Interviewer: The target is a SnoaL-like domain-containing protein from Pseudomonadota: MGAEKMNRAAAECFVAAWCANWCRVDIEAVVAHLADNAEMRSPLALKLTDSPIVTGAENIRAYWQRAYGHVESADLKILNWSWDDTIARLTVWWQLDDTRASEFMDFDDAGRVVRSEAFYGK

The starting minibinder has 90 residues: DAFMDSWNGRLDAIMKELAGSGIAEDDRRVLKRRIQSAFLFAYLLGDPLDLDRIYAGLDPAQQEGWRILQADPDFKALDADYDAEYPASQ

Folding the sequences together gives this model.
């Protein structure tokens, strides 16, 4: 993880890396992008942890291991993405197998993800 | 999670037995991934499995594997045990 402030070019590189890491289900590589105090909101977390919010990189790692630890690979496709330089927000539209979702990720000044939220659809 | 470990181990065994029906390893891996994803997201999102959508997204060899699994008593038991463990998600 670089210690540089995010910009559009860095966001493009991040999207490619994020996609590749999830295709390999490399949870450690994805966790490496998180700030230590990152907050992730997902309706999936509600079923597994009784809260739609998971706070802290270590807790997020544990959640992802529980949800995806038995999966060897995934077919994740980036349908589109956008970057808002004024608030350091990446928004991604992605598809994983038969499930479509959009997700935003907010970055801190060191280029780490401090907050994310996923929205699932069809 | 003892249930998920057991369930996934049973799925692995079923996929290996599917080799005896002539379904290639690469096709079995794709099929296994689609099954894991479909069951997980049906549970987590509370959406019913859309078997027609899943089936349509598979290549012909994978579709043949899927058909064989739907008739397989071991796979039917795996499906039933999942539904019994997570009934609120259905």
């Amino acid at each position: 993880m670089g210690a540089e402030k995010m910009n559009r070019a860095a966001a493009e590189c991040f999207v490619a890396a994020w996609c590749a890491n999830w295709c390999r289900v490399d949870i450690e590589a994805v966790v490496a992008h998180l700030a230590d105090n990152a907050e992730m909101r997902s309706p999936l977390a509600l079923k597994l942890t009784d809260s739609p919010i998971v706070t802290g990189a270590e807790n997020i790692r544990a959640y992802w291991q529980r949800a995806y630890g038995h999966v060897e690979s995934a077919d994740l496709k980036i349908l589109n993405w956008s970057w808002d330089d004024t608030i350091a927000r990446l928004t991604v539209w992605w598809q994983l197998d038969d499930t479509r979702a959009s997700e935003f990720m907010d970055f801190d000044d060191a280029g780490r993800v401090v907050r994310s939220e996923a929205f699932y659809g069809k | 999670d003892a249930f998920m470990d057991s369930w996934n181990g049973r799925l692995d065994a079923i996929m290996k037995e599917l080799a005896g029906s002539g379904i290639a390893e690469d096709d079995r891996r794709v099929l296994k991934r689609r099954i894991q994803s479909a069951f997980l997201f049906a549970y987590l999102l509370g959406d019913p499995l859309d078997l027609d959508r899943i089936y349509a997204g598979l290549d012909p060899a994978q579709q043949e594997g899927w058909r064989i699994l739907q008739a397989d008593p071991d796979f039917k038991a795996l499906d039933a045990d999942y539904d019994a463990e997570y009934p609120a998600s259905q």

Where do they meet?

Designer: Mostly along the binder's helix 2. Its L40, F41, L44 and L45 cover a largely hydrophobic patch including target L44, L48, Y68 and L96, while its K32, R33 and R34 form salt bridges with target E72, D97 and D98. Helix 1 meets target H70. Every structure and binding effect here is a computational prediction, not a measurement.

Interviewer: Does the D5R/R33H/R34V variant hold the target as well as the start?

Designer: No, predicted binding is far weaker. The original residues hydrogen-bond to target H70 and pair with target D97 and D98. The variant cannot be placed reliably, and no single substitution can be blamed.

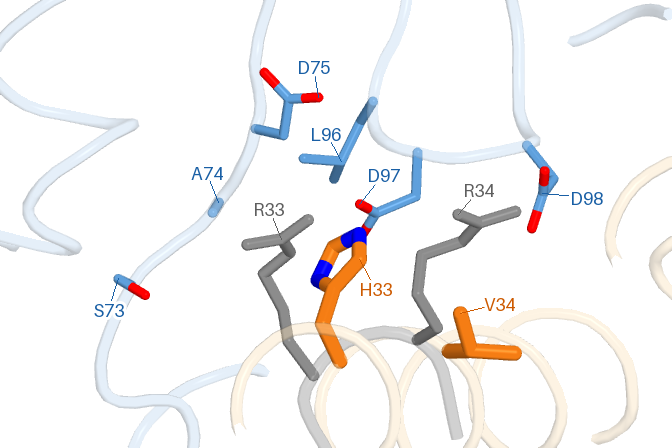
R33H/R34V overlaid on the earlier pose near target D97 and D98, with old side chains gray, new ones orange and target residues blue. Here and below, any dashes link polar atoms that lie close in one sampled model; only those that persist from model to model count as bonds in the text.

Interviewer: Does R33Y alone bind better or worse?

Designer: Far worse, by prediction, with no dependable pose. Tyrosine cannot reproduce arginine's salt bridge to target D97, and its ring may fit poorly against target S73 and A74.

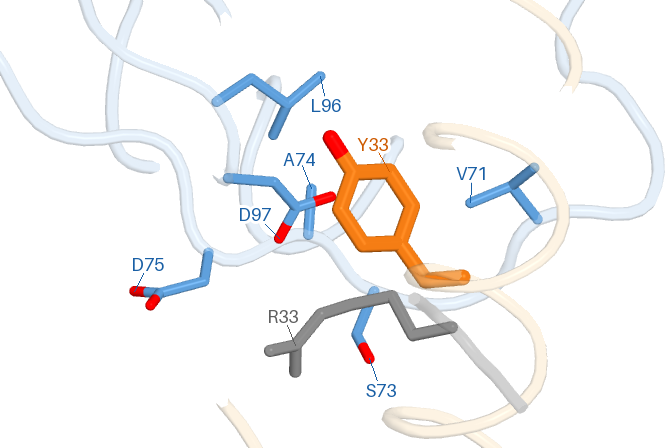
R33Y beside target S73, A74 and D97.

Interviewer: Is N8H an improvement or a liability?

Designer: A predicted improvement. Both side chains rest against target H70 from helix 1, but a ring may offer a broader contact surface. This becomes the incumbent, the design that subsequent variants build on.

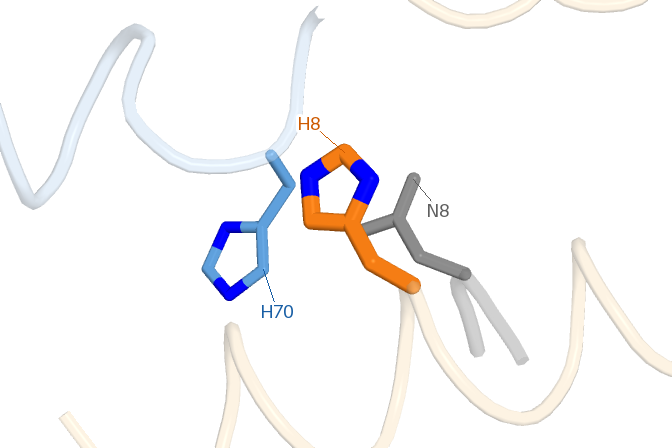
N8H beside target H70.

Interviewer: Does K32A hold on as well as the incumbent?

Designer: No, its modelled hold is much weaker. The salt bridge to target E72 disappears, as does binder Q36's hydrogen bond to the target H70 backbone. New contacts with target D98 and K122 apparently cannot compensate.

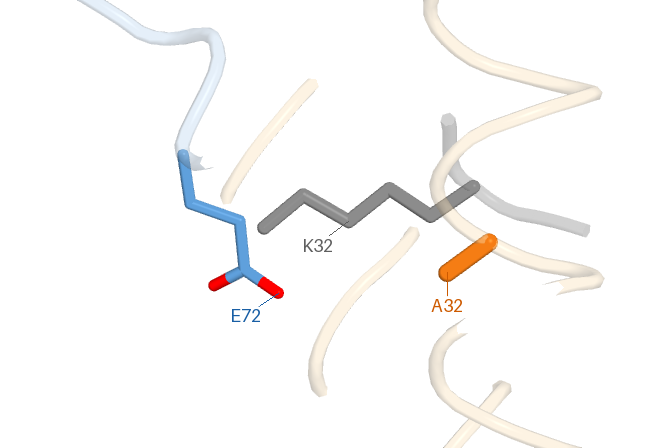
K32A beside target E72.

Interviewer: If I order L40K/F41K, should I expect better or worse binding?

Designer: Expect far worse. Binder L40 lies against target Y68, and F41 against target L96, T99 and Y120. The lysine variant has no convincing placement, plausibly because burying charges there is costly.

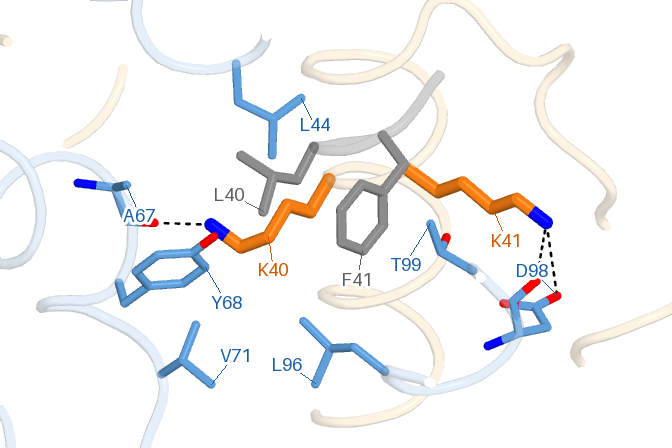
L40K/F41K near target Y68, L96 and T99.

Interviewer: Does R33V/L44G/L45V help or hurt?

Designer: It hurts predicted binding badly and leaves the pose uncertain. It removes the charge facing target D97 and shrinks the leucines covering target P43, L44, K47, L48 and Y120. Any of these losses could matter.

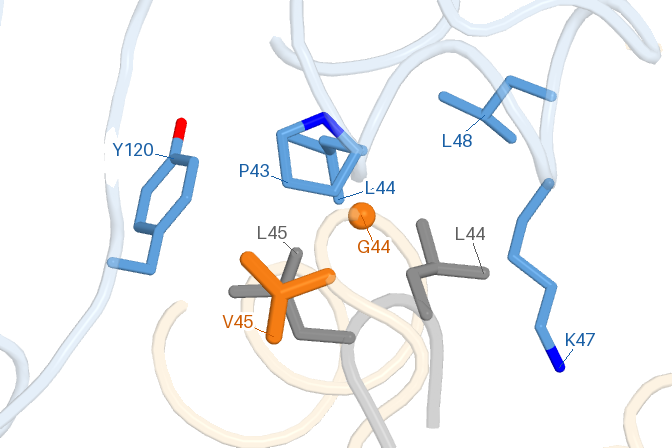
L44G/L45V overlaid on the earlier pose near target L44, L48 and Y120.

Interviewer: Does R33L keep the incumbent's grip?

Designer: No, computed binding falls steeply, with no trustworthy pose. Arginine touches target A74 and pairs with target D97. Leucine, like tyrosine, lacks its charge, suggesting that this incumbent needs a suitable polar contact there.

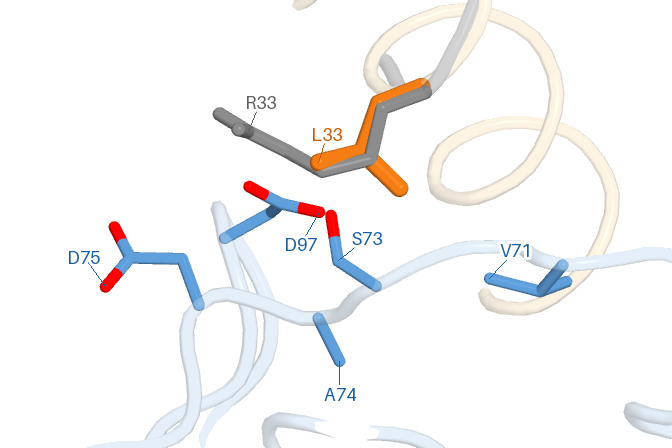
R33L overlaid on the earlier pose near target A74 and D97.

Interviewer: Is R34Q/Q36L better or worse?

Designer: Far worse in the prediction, and its placement is unclear. Glutamine cannot keep the salt bridge to target D98, nor can leucine's side chain hydrogen-bond to the target H70 backbone. Their separate costs are unknown.

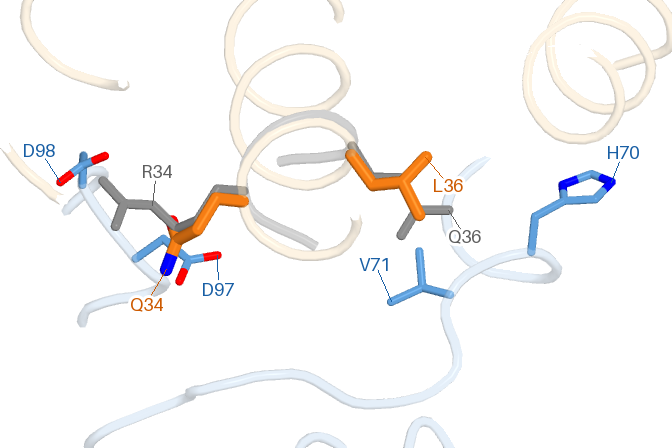
R34Q/Q36L overlaid on the earlier pose near target H70, D97 and D98.

Interviewer: Does S37I improve binding, or is it a liability?

Designer: It improves predicted binding and is carried forward. Serine, midway along helix 2, hydrogen-bonds to target D97, whereas isoleucine nestles against target V71, L96 and D97. That hydrophobic contact seems to outweigh losing the bond, along with the salt bridges from binder D1 and K32 to target R66 and E72. So the missing bridge may not fully explain K32A.

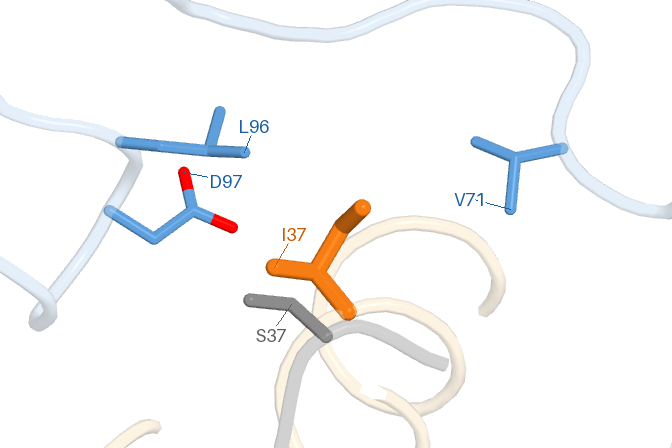
S37I among target V71, L96 and D97.

Interviewer: Does R33N hold on as well as this incumbent?

Designer: Yes, about equally in the model. Asparagine trades the salt bridge with target D97 for a hydrogen bond to the target S73 backbone. That bond, or the presence of binder I37, may make arginine dispensable. The incumbent keeps R33.

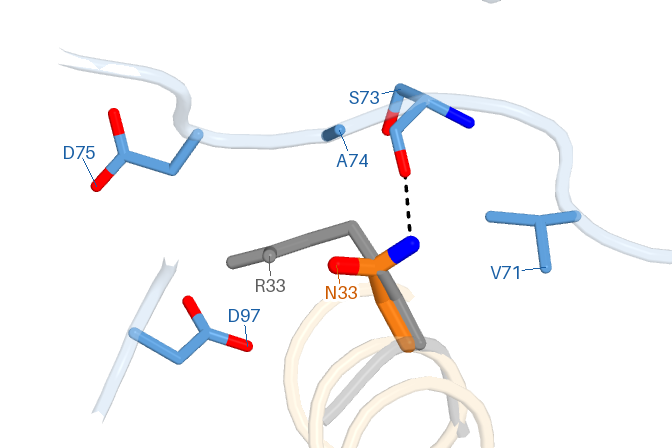
R33N beside target S73 and D97.

Interviewer: Would V30A/L40I/W66L bind better or worse?

Designer: Better, by prediction, and all three are kept. Binder I40 meets target Y68 as leucine does, while positions 30 and 66 make no consistent target contact before or after. Binder Q36 gains target V71, and binder L45 loses target P43. These shifts don't clearly explain the gain.

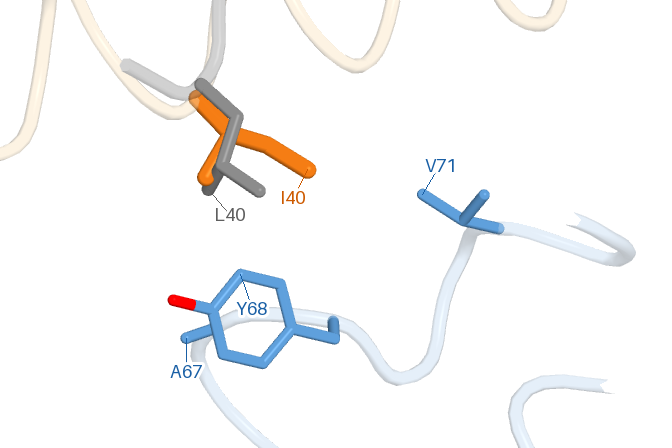
L40I beside target A67, Y68 and V71.

Interviewer: Is R33K/R34H/Q36R a help or a hindrance?

Designer: Neither; it is computed to be neutral, so the incumbent stands. The arginines' salt bridges to target D97 and D98 give way to lysine pairing with target D75 and histidine hydrogen-bonding to target D97. Binder R36 lies along target H70 and V71 without glutamine's backbone bond. The exchanges seem to balance.

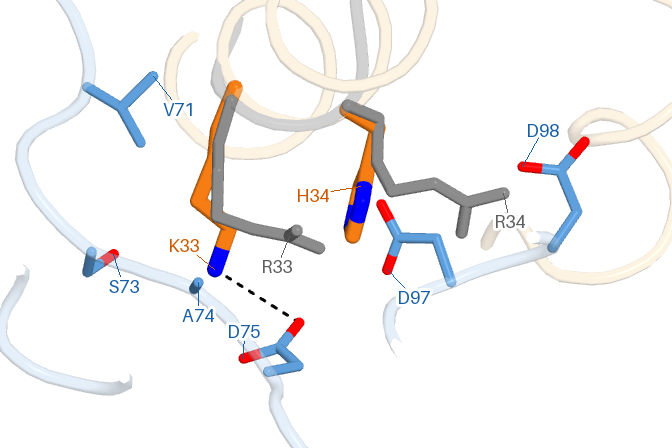
R33K/R34H near target D75, D97 and D98.

Interviewer: Does the binder hold on as well with L44W?

Designer: No, far less well, as modelled. Tryptophan keeps target L44 and L48 and reaches target A67 and Y68, but loses target K47, while binder M4 leaves target L48. The bulky ring may disturb neighbouring packing.

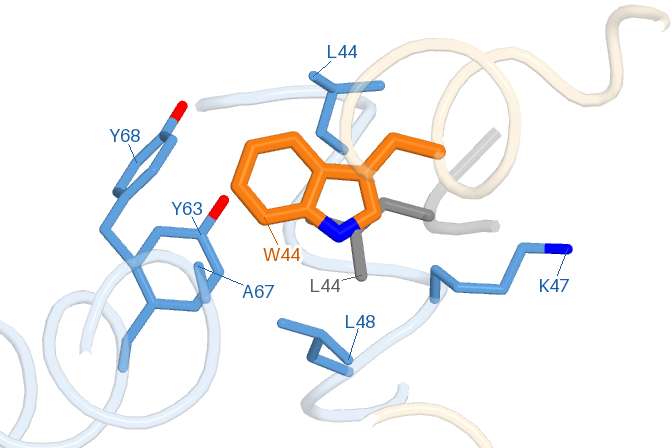
Binder L44W among target L44, K47, L48, A67 and Y68.

Interviewer: Should I expect better or worse from R33M/L45W?

Designer: Better predicted binding, making it the incumbent. Methionine stays against target S73 and A74 without the salt bridge. Where binder L45 touches only target L44, tryptophan also spans target P43, Y120 and K122, and binder L44 gains target Y68. Broader coverage may help, though neither substitution is isolated.

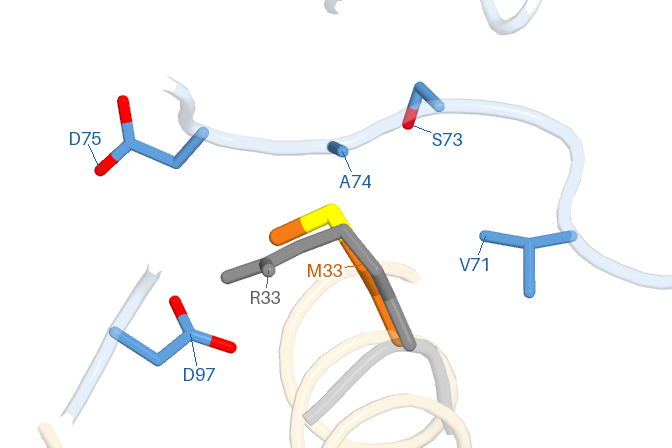
R33M beside target S73, A74 and D97.

Interviewer: Is D5Q/I40T/F41S an asset or a liability?

Designer: A large predicted liability, with no settled pose. It alters target H70's hydrogen-bond partner and puts small polar groups where hydrophobic ones cover target L44, Y68, L96 and T99. Lost packing is a plausible cause.

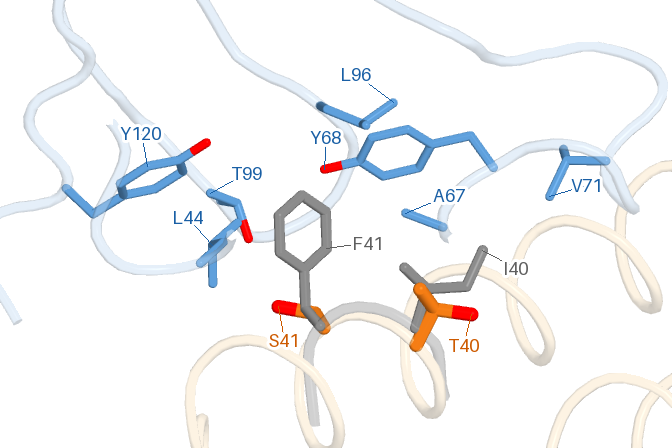
I40T/F41S overlaid on the earlier pose near target L44, Y68, L96 and T99.

Interviewer: Does L44V preserve the binder's hold?

Designer: No, modelled binding drops sharply. Valine touches target L44 and L48 but no longer reaches target K47 or Y68. Taken with tryptophan, this suggests a space suited to leucine's size and shape.

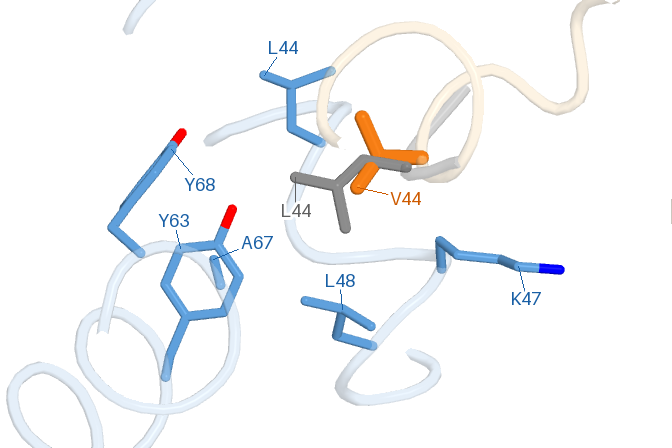
Binder L44V near target L44, K47, L48 and Y68.

Interviewer: Does Q36Y/I40Y bind better or worse?

Designer: Far worse, as computed. Binder Y40 adds contact with target A67 and a hydrogen bond to target Y68, but Y36 loses the bond to the target H70 backbone. Binder M33 shifts from target S73 and A74 to V71 and E72, and binder L44 loses target Y68, suggesting that the rings crowd the helix.

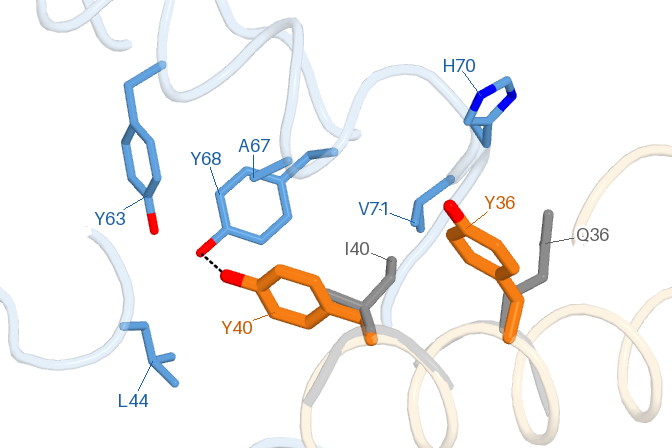
Q36Y/I40Y near target A67, Y68, H70 and V71.

Interviewer: Which design ranks best overall?

Designer: N8H/V30A/R33M/S37I/L40I/L45W/W66L, with a confidently modelled interface and far better predicted binding than the start: DAFMDSWHGRLDAIMKELAGSGIAEDDRRALKMRIQIAFIFAYLWGDPLDLDRIYAGLDPAQQEGLRILQADPDFKALDADYDAEYPASQ

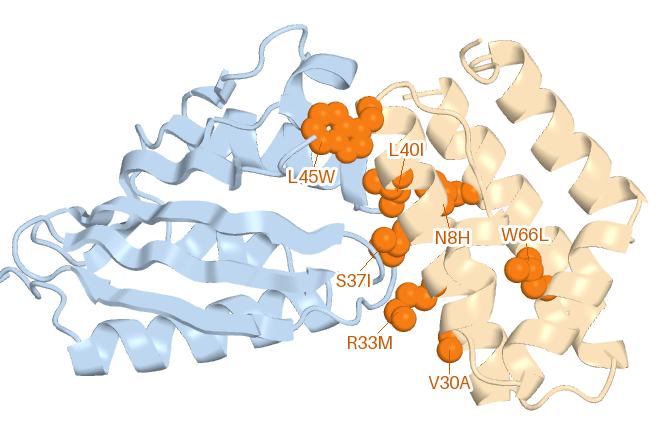
The whole final complex, with the target pale blue, the binder pale orange and side chains that differ from the start as orange spheres.

Interviewer: What does this target want from a binder?

Designer: The predictions favor a fitted hydrophobic face on helix 2: I37 against target V71 and L96, I40 against target Y68, F41 over target L96 and T99, and L44 against target L44 and L48. A broad W45, seen only together with M33, extends it toward target Y120 and K122.

Around that face, they favor binder H8 and Q36 at target H70, and a polar partner at position 34 for target D97. Position 33 seems context-dependent, rejecting tyrosine and leucine in designs with S37 but accepting asparagine, or lysine and methionine in combinations, in designs with I37.

They argue against alanine at binder position 32, charged or small polar pairs at 40 and 41, paired tyrosines at 36 and 40, and either enlarging or shrinking the leucine at 44.